# Designing a minibinder against an archaeal adenylate kinase

An arginine on a loop of the target, an archaeal adenylate kinase, meets the starting binder in three ways: through a salt bridge, a hydrogen bond to the backbone and contact with a tyrosine. The binder is a helical miniprotein of 92 residues.

Target sequence: MPNFVLFGAPGAGKGTLAGKIKSFSPVVHISTGDLFRANIKGDTPIGKEAKSFIDSGRLVPDSVVIDMVKDRIAQDDVKQNGFMLDGFPRTLDQSKALSNIASLDVVVVIDIPKEDLKNRILGRYSCPKCGKIYNIYNDELKPKIEGKCDTCTNTELTHRSDDNEETFEKRWNTYLSQSEEVINYYSETAGLVQKIDGRKTMSYTEQELKQILRI

Starting binder: MKEYTREEELEKLRDMGIHMMGMESYPQSEEMKELRRDIREVVGNFSEEDLERILEDKEVLKKMKELYILSGDDDEDSDEVLDALEEKYLKQ

Co-folded model of the target and the binder:
Amino acid sequence: MPNFVLFGAPGAGKGTLAGKIKSFSPVVHISTGDLFRANIKGDTPIGKEAKSFIDSGRLVPDSVVIDMVKDRIAQDDVKQNGFMLDGFPRTLDQSKALSNIASLDVVVVIDIPKEDLKNRILGRYSCPKCGKIYNIYNDELKPKIEGKCDTCTNTELTHRSDDNEETFEKRWNTYLSQSEEVINYYSETAGLVQKIDGRKTMSYTEQELKQILRI
Amino acid sequence: MKEYTREEELEKLRDMGIHMMGMESYPQSEEMKELRRDIREVVGNFSEEDLERILEDKEVLKKMKELYILSGDDDEDSDEVLDALEEKYLKQ
């Protein structure tokens, strides 16, 4: 079973992709948020250590996060079914530590041109009454009447306050600054990194994903 | 807008706070450090009592949203929950 990591800029579809993969495979989805919750709620030795840093107002060091990942990967379900890591690694040091813990079969990178992602985020609107999502830069998702919900009478569509150009630029630049060094590190191993088209994240079939993941 | 139970709201706030505030691997810009400091001055260590205080403090919710934005995380559920919490508890 494969061991792999997911990378993608905010809004590129990483969560959608992870959900699709989980729907057809027994791979264990590991996120650092889930690890913190499980260890703290479970009052494990690692959880107690993490909580002591949090309680004292200090950041939890990478060594604690790495230990949580190491402990999780050693469990029988992961040994049998492989893992999908999300949100880890985030740094070069974490990447090197992961290399000491497990062999990665693939590093999946959701690759989307900045302008396509910008249009996806800046063009999305929703109905505050029914929750339907529209996008003014996608002919299949446009409202029939500009600015109005197709279903709810006389209801104006709303735009999230953080779906603006300044916020998009911040999120994009944060992603690049975090991910570039890590992806470059993995790219030094031939064939490890698999870039996929982020414009297609919603439409990948199970068979296409199995081919990308080599399963 | 999706409805959440109070327990779900508090669990999500705890997850967001612990994850974004608590890990060394997240960005360490001066802006991120300032946001973390300001949030901790109000909520301390994210106890159950602290989490409930977040629901009544519009400025803390706004700072948590900004921290999430600057973190580089991609979680549409977190975006949706933050919007719902602002509407439910701070729009009074």

That arginine is target Arg90. The site also offers other basic residues, including target Arg37, Arg160 and Arg171, and nonpolar ones such as target Phe36, Ile54 and Val65. All structures and binding effects described here are computed, not measured.

Each mutant is built on and compared with the parent sequence, meaning the best design so far. Residues belong to the binder unless marked as the target's.

## The first helix and the loop after it

Are p.His19Tyr, p.Gly22Ala and p.Asp79Glu together likely to strengthen binding? His19 rests on target Thr32 and Gly33, Gly22 shares a backbone hydrogen bond with target Val60, and Asp79 only grazes target Arg160 and Arg171.

Result: No, the predicted effect is neutral, and the parent sequence stays. Tyr19 hydrogen-bonds to target Thr32, Ala22 reaches target Ile54, and the longer Glu79 forms salt bridges with both arginines. These added contacts do not explain the lack of gain.

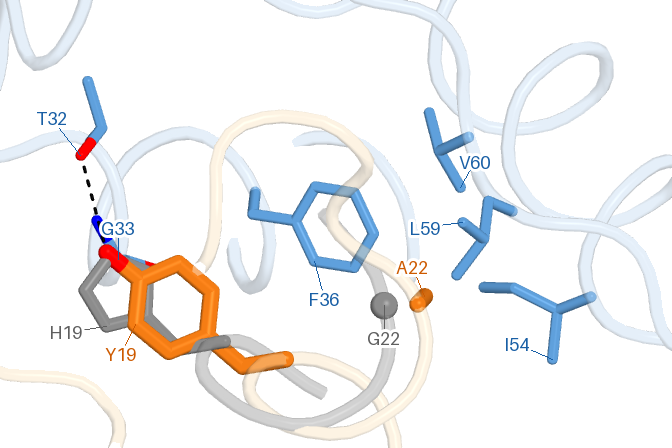
The changes p.His19Tyr and p.Gly22Ala, with old side chains gray, new ones orange, and target residues including Thr32, Gly33, Ile54 and Val60 blue. Dashes in these pictures mark polar contacts in a single prediction; a bond that most other predictions lack is treated as absent in the text.

Good or bad for binding: p.Asp15Tyr, p.His19Leu and p.Arg40Tyr? Asp15 forms a salt bridge with target Arg37, His19 lies against target Thr32 and Gly33, and Arg40 brushes target Ile54 and Gly57.

Result: Neither good nor bad, by prediction, so the changes are not kept. Tyr15 lies against target Arg37 and Ile40, Leu19 against target Gly33 and Phe36, and Tyr40 against target Gly57. This packing, with a new salt bridge from Asp74 to target Lys14, may offset the lost charge pair.

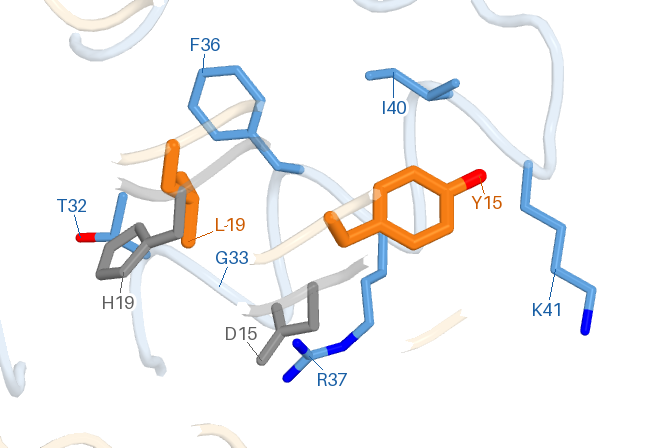
The changes p.His19Leu and p.Asp15Tyr beside target Gly33, Phe36, Arg37 and Ile40.

What do p.Ser25Thr, p.Ile69Val and p.Asp79Leu mean for binding? Ser25 hydrogen-bonds to target Gln94, Ile69 sits against target Asp162, Thr167 and Arg171, and Asp79 skims target Arg160 and Arg171.

Result: Reduced binding is predicted. Thr25 loses the hydrogen bond, Val69 no longer reaches target Asp162, and Leu79 gains nothing. The missing bond is a plausible cost, though the three changes cannot be separated.

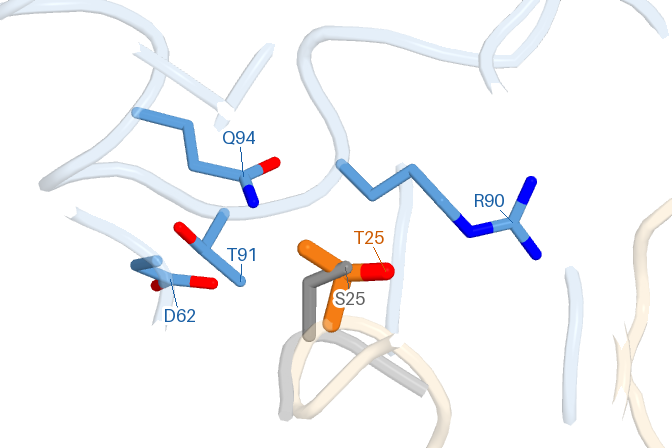
The change p.Ser25Thr among target Asp62, Arg90, Thr91 and Gln94.

## The fourth helix and other central contacts

Were the binder to carry p.His19Thr, p.Tyr68Gly and p.Ile69Tyr, how would it fare? His19 contacts target Thr32 and Gly33, Tyr68 just reaches target Arg171, and Ile69 meets target Asp162, Thr167 and Arg171.

Result: It is expected to fare worse than the parent sequence. No reliable bound arrangement emerges, so any reason is conjecture: glycine may loosen the fourth helix, and tyrosine may crowd position 69.

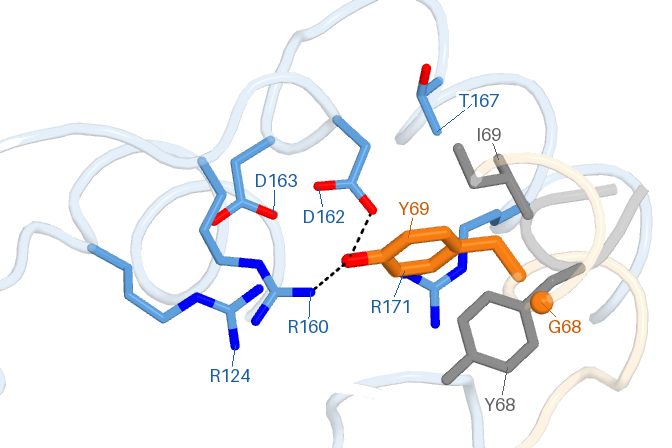
The changes p.Ile69Tyr and p.Tyr68Gly with target Asp162, Thr167 and Arg171.

Does binding survive p.His19Ser, p.Leu70Trp and p.Ser71Trp intact? His19 touches target Thr32 and Gly33, and Leu70 leans on target Lys170. Backbone hydrogen bonds link Leu70 to target Thr174, and Ser71 to target Arg90 and Gln178.

Result: No, predicted binding weakens sharply, and the binder cannot be placed with confidence. Two adjacent tryptophans may be too bulky where the helix backbone comes so close to the target.

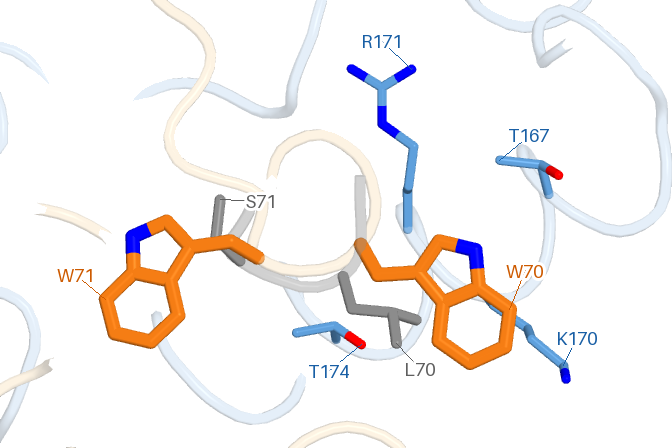
The changes p.Leu70Trp and p.Ser71Trp near target Lys170, Arg171 and Thr174.

Are p.Met23Asn, p.Leu70Ser and p.Gly72Pro likely to strengthen binding? Met23 nestles against target Phe36 and Val65, Leu70 meets target Lys170 and Thr174, and Gly72 lightly touches target Thr174 and Gln178.

Result: No, they are predicted to weaken it greatly. The bound position is uncertain. Small polar side chains may forfeit the packing of methionine and leucine, and proline may force a different shape on the loop.

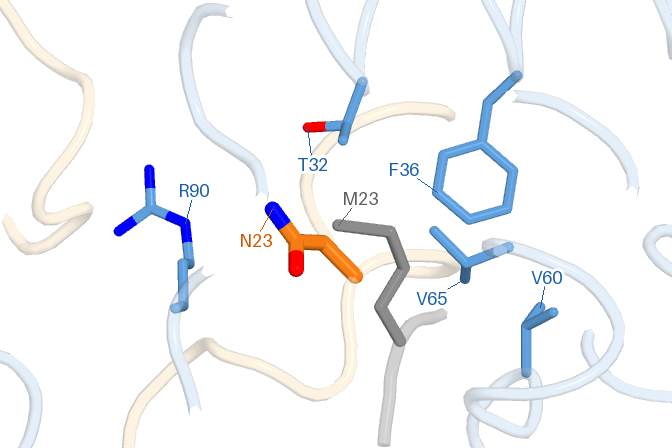
The change p.Met23Asn beside target Phe36, Val60 and Val65.

Good or bad for binding: p.Gly22Ser, p.Ile69Ala and p.Asp79Leu? Gly22 pairs backbone to backbone with target Val60, Ile69 contacts target Asp162, Thr167 and Arg171, and Asp79 hardly reaches target Arg160 and Arg171.

Result: Very bad, by prediction, with no dependable model of the complex. Alanine may leave a gap at position 69, and leucine removes a negative charge near two arginines. The earlier mutant with Val69 and Leu79 suffers less, which fits a role for size, but Ser22 could also contribute.

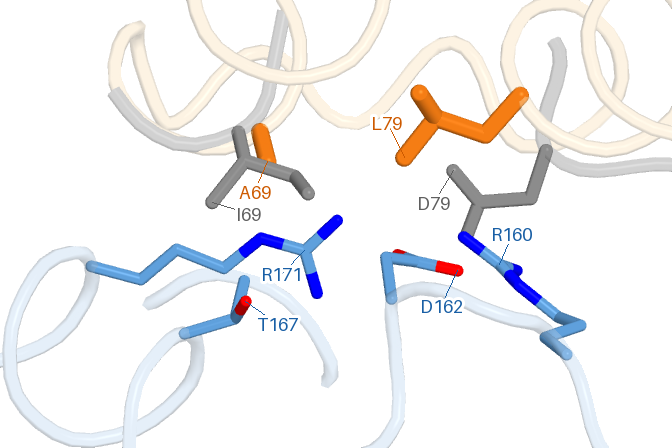
The changes p.Ile69Ala and p.Asp79Leu with target Arg160, Asp162, Thr167 and Arg171.

What do p.Gly22Ala, p.Asp79Glu and p.Val81Leu mean for binding? Gly22 bonds to the backbone of target Val60, Asp79 grazes target Arg160 and Arg171, and Val81, in the fifth helix, has no lasting target contact.

Result: Enhanced binding is predicted, and this mutant becomes the parent sequence. Ala22 keeps the backbone bond and adds contact with target Ile54, Glu79 forms a salt bridge with target Arg171, and Leu81 stays off the interface. Extra reach at 22 and 79 may help. Yet the same pair is neutral alongside p.His19Tyr, so that tyrosine may cancel a gain, or Leu81 may help indirectly.

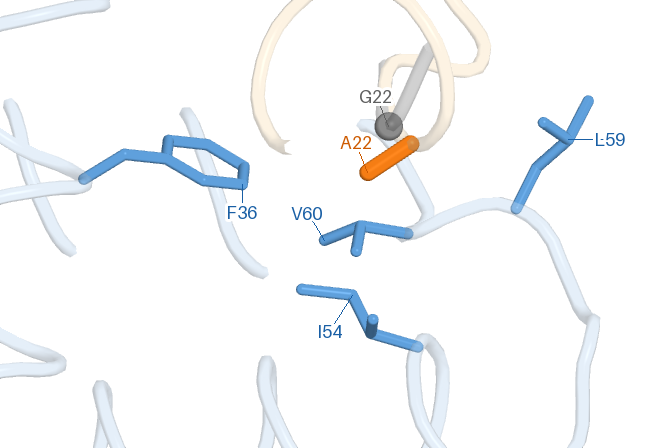
The change p.Gly22Ala among target Phe36, Ile54, Leu59 and Val60.

Were the binder to carry p.Ser25Phe, p.Gln28Trp and p.Leu70Thr, how would it fare? Ser25 hydrogen-bonds to target Gln94, Gln28 brushes target Leu59, and Leu70 meets target Lys170 and Thr174.

Result: It is expected to fare worse than the parent sequence. Phe25 trades its hydrogen bond for packing against target Arg90 and Gln94, Trp28 finds no stable partner, and Thr70 keeps the old contacts. Glu24 loses its hydrogen bonds to target Val60 and Asp62, and Met23 leaves target Val65, suggesting that the large rings disturb this loop.

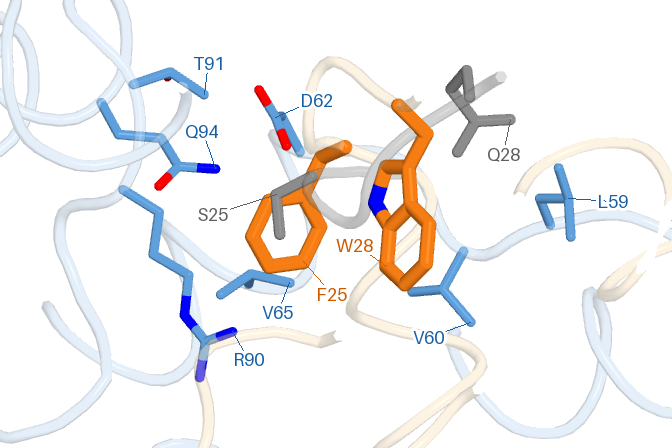
The changes p.Ser25Phe and p.Gln28Trp near target Leu59, Arg90 and Gln94.

Does binding survive p.Ile54His, p.Ile69Asn and p.Ser78Asp intact? Ile69 now rests on target Thr167 and Arg171. The binder's own Ile54 and Ser78, in the third and fifth helices, make no consistent target contact.

Result: Yes, and it is predicted to improve, so all three changes enter the parent sequence. Asn69 retains the packing and adds a hydrogen bond to target Asp162, while His54 and Asp78 remain off the interface. An amide plausibly suits this polar patch, although no mutant tests it alone.

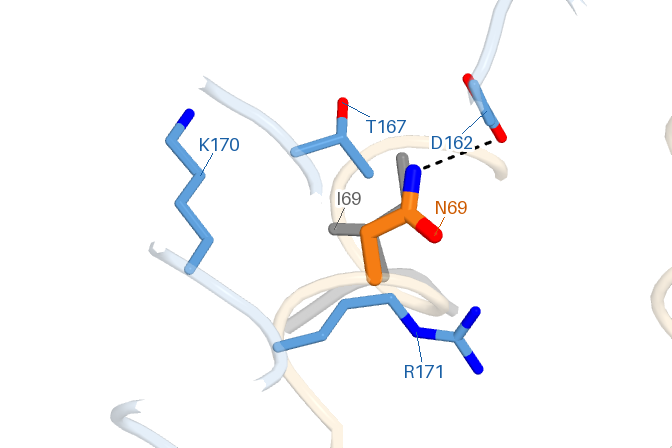
The change p.Ile69Asn beside target Asp162, Thr167 and Arg171.

## Around target Val60 and the edges of the site

Are p.Ile18Tyr, p.His19Glu and p.Glu24Pro likely to strengthen binding? Ile18 touches target Ile54, and His19 touches target Thr32, Gly33 and Phe36. Glu24 lies along target Pro61 and hydrogen-bonds to the backbone of target Val60 and Asp62.

Result: No, a large loss is predicted. Tyr18 adds contact with target Ile40 and Glu19 pairs with target Arg37, but both Pro24 and Ala22 lack the backbone bonds to target Val60. Proline has no amide hydrogen to donate, which probably helps undo that pairing.

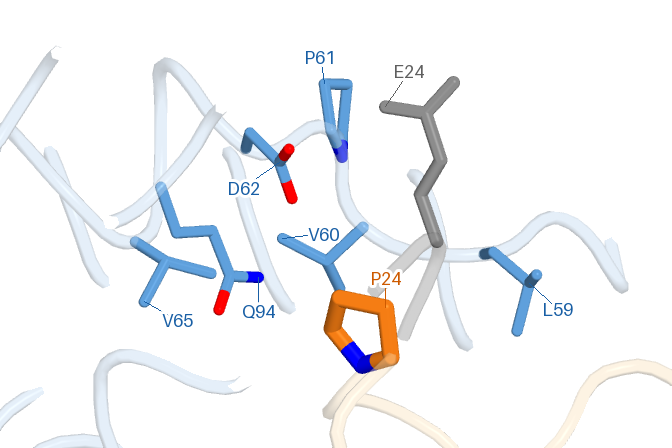
The change p.Glu24Pro along target Val60, Pro61 and Asp62.

Good or bad for binding: p.Met23Ile, p.Asn45His and p.Leu70Phe? Met23 contacts target Phe36 and Val65, Asn45 bonds to the backbone of target Asp55, and Leu70 meets target Lys170 and Thr174.

Result: Bad, by prediction. Ile23 keeps both partners, His45 adds a hydrogen bond to the backbone of target Ile54, and Phe70 loses the backbone bond to target Thr174. The contacts offer no clear explanation, though the stiffer side chains at 23 and 70 may fit less well.

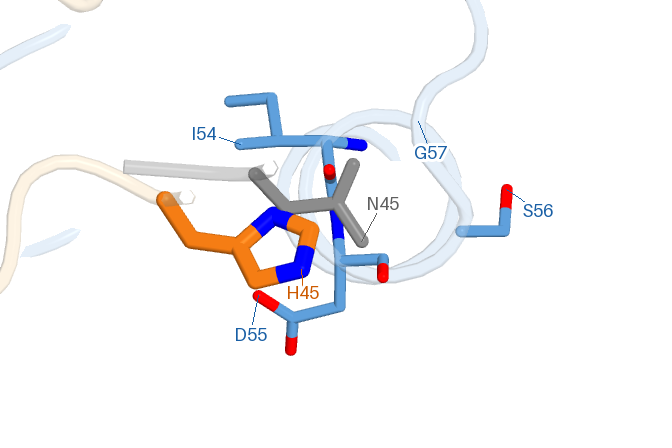
The change p.Asn45His beside target Ile54, Asp55, Ser56 and Gly57.

What do p.Arg14His, p.Arg53Lys and p.Val60Phe mean for binding? Arg14, in the first helix, sits near the similarly charged target Lys51. Arg53 and the binder's own Val60 have no regular target contact.

Result: Enhanced binding is predicted, making this the new parent sequence. None of the new side chains holds the target, but Asp15, Ile18 and His19 all gain contacts with target Arg37, as Ile18 leaves target Ile54. Relief of charge repulsion may let the helix settle, though the other two changes could act through the fold.

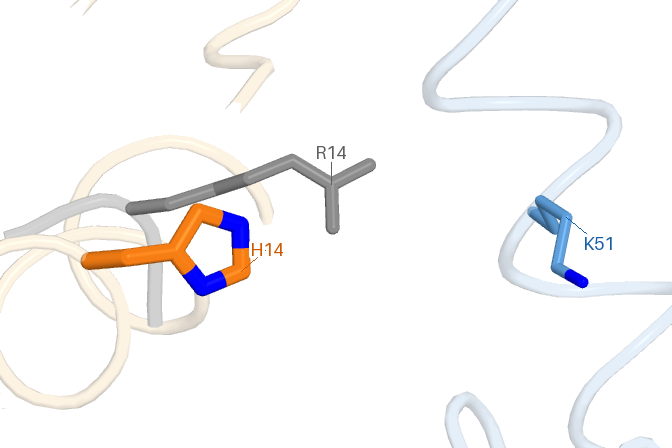
The change p.Arg14His with target Lys51.

## The acidic loop facing target Arg90

Were the binder to carry p.Arg36Asp, p.Asp73Ala and p.Asp83Ser, how would it fare? Arg36 lies against target Leu59, while Asp73 and Asp83 form salt bridges with target Arg90 and Arg160, respectively.

Result: It is expected to fare far worse than the parent sequence. Ala73 keeps a backbone bond to target Arg171, but both salt bridges and the leucine contact disappear. Leaving the arginines without these acidic partners is a likely cause.

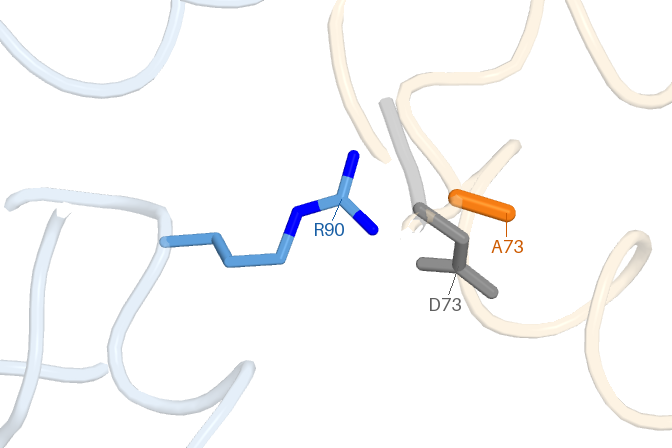
The change p.Asp73Ala facing target Arg90.

Does binding survive p.Asn69Gln, p.Asp73Lys and p.Glu86Leu intact? Asn69 hydrogen-bonds to target Asp162, Asp73 engages target Arg90 and Arg171, and Glu86 hydrogen-bonds to target Ser161.

Result: No, computed binding falls steeply. Gln69 preserves the contacts of asparagine, but Lys73 scarcely meets either arginine and Leu86 loses touch with the target. A positive charge placed between arginines is the likeliest problem.

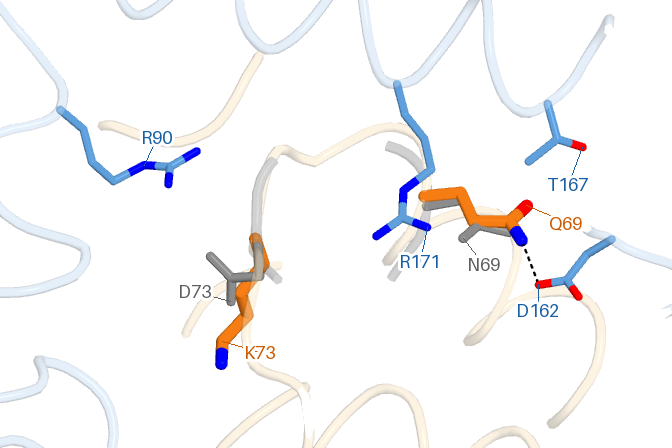
The changes p.Asn69Gln and p.Asp73Lys among target Arg90, Asp162, Thr167 and Arg171.

Are p.His19Thr, p.Asn69Glu and p.Asp73Trp likely to strengthen binding? His19 contacts target Gly33, Phe36 and Arg37, Asn69 bonds to target Asp162, and Asp73 holds target Arg90 and Arg171.

Result: No, they are predicted to weaken it severely. Thr19 makes only glancing contacts, Glu69 loses the hydrogen bond, and Trp73 leaves both arginines for target Gly33. Each loss may matter, and glutamate is generally a poor partner for an aspartate.

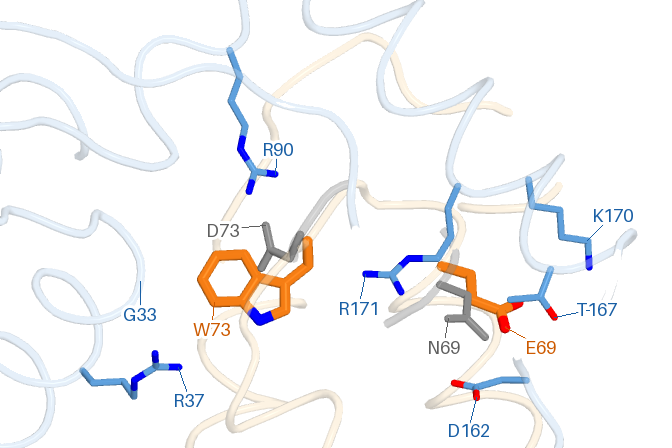
The changes p.Asn69Glu and p.Asp73Trp with target Gly33, Arg90, Asp162 and Arg171.

Good or bad for binding: p.Glu24Met, p.Asp73Leu and p.Asp83Leu? Glu24 bonds to the backbone of target Val60 and Asp62, despite sharing the latter's charge. Asp73 and Asp83 pair with target Arg90 and Arg160.

Result: Bad, by prediction. The binder shifts, Met24 loses the hydrogen bonds, and both salt bridges go. Leu73 retains a backbone bond to target Arg171 and Leu83 still touches target Arg160, but nonpolar contact seems a poor substitute for charge pairing here.

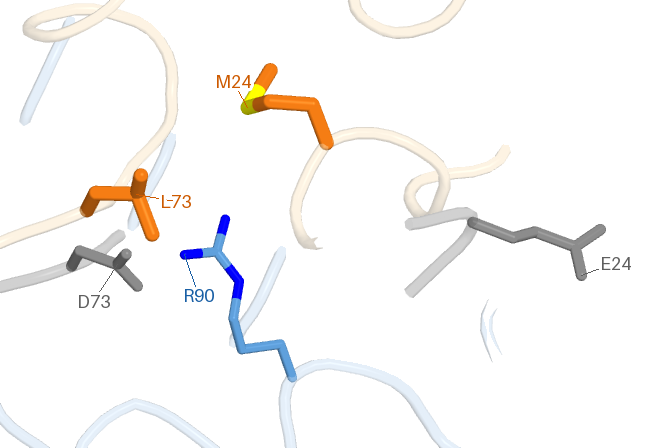
The changes p.Glu24Met and p.Asp73Leu near target Arg90, with the old binder overlaid on the new pose.

## The whole interface

The best design carries p.Arg14His, p.Gly22Ala, p.Arg53Lys, p.Ile54His, p.Val60Phe, p.Ile69Asn, p.Ser78Asp, p.Asp79Glu and p.Val81Leu. It is predicted to bind far better than the starting binder, and its interface is modelled with confidence.

Final binder: MKEYTREEELEKLHDMGIHMMAMESYPQSEEMKELRRDIREVVGNFSEEDLEKHLEDKEFLKKMKELYNLSGDDDEDDEELLDALEEKYLKQ

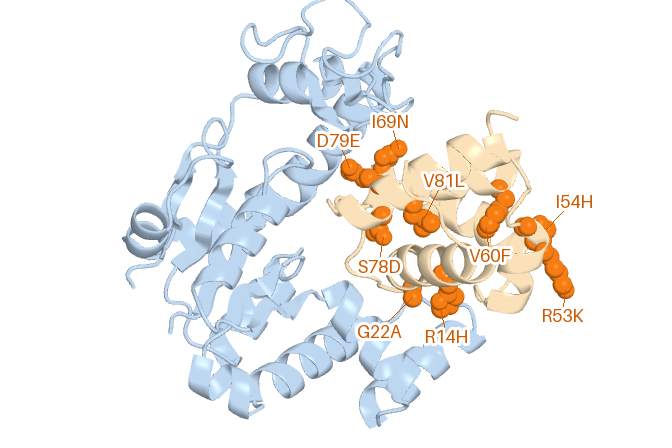
The final complex, with the target pale blue, the binder pale orange, and side chains that differ from the start as orange spheres.

What does this target want from a binder? Every mutant combines several changes, so the preferences are inferred. The predictions favor acidic side chains facing the target's arginines: Asp73 at target Arg90, Asp83 at target Arg160, and Glu79 reaching target Arg160 and Arg171. The case is strongest for Asp73, since every mutant that replaces it fares worse.

They also favor a closely fitted stretch from 22 to 25. Ala22 and Met23 supply nonpolar contact with target Phe36, Ile54 and Val65, the backbones of Ala22 and Glu24 pair with target Val60, and the small Ser25 bonds to target Gln94. In the fourth helix, the preferred combination is an amide at 69, bonding to target Asp162, with leucine at 70.

The predictions argue against proline at 24 or 72, bulky rings at 25, 70 or 71, glycine at 68, and positive charges facing target Arg90 or Lys51.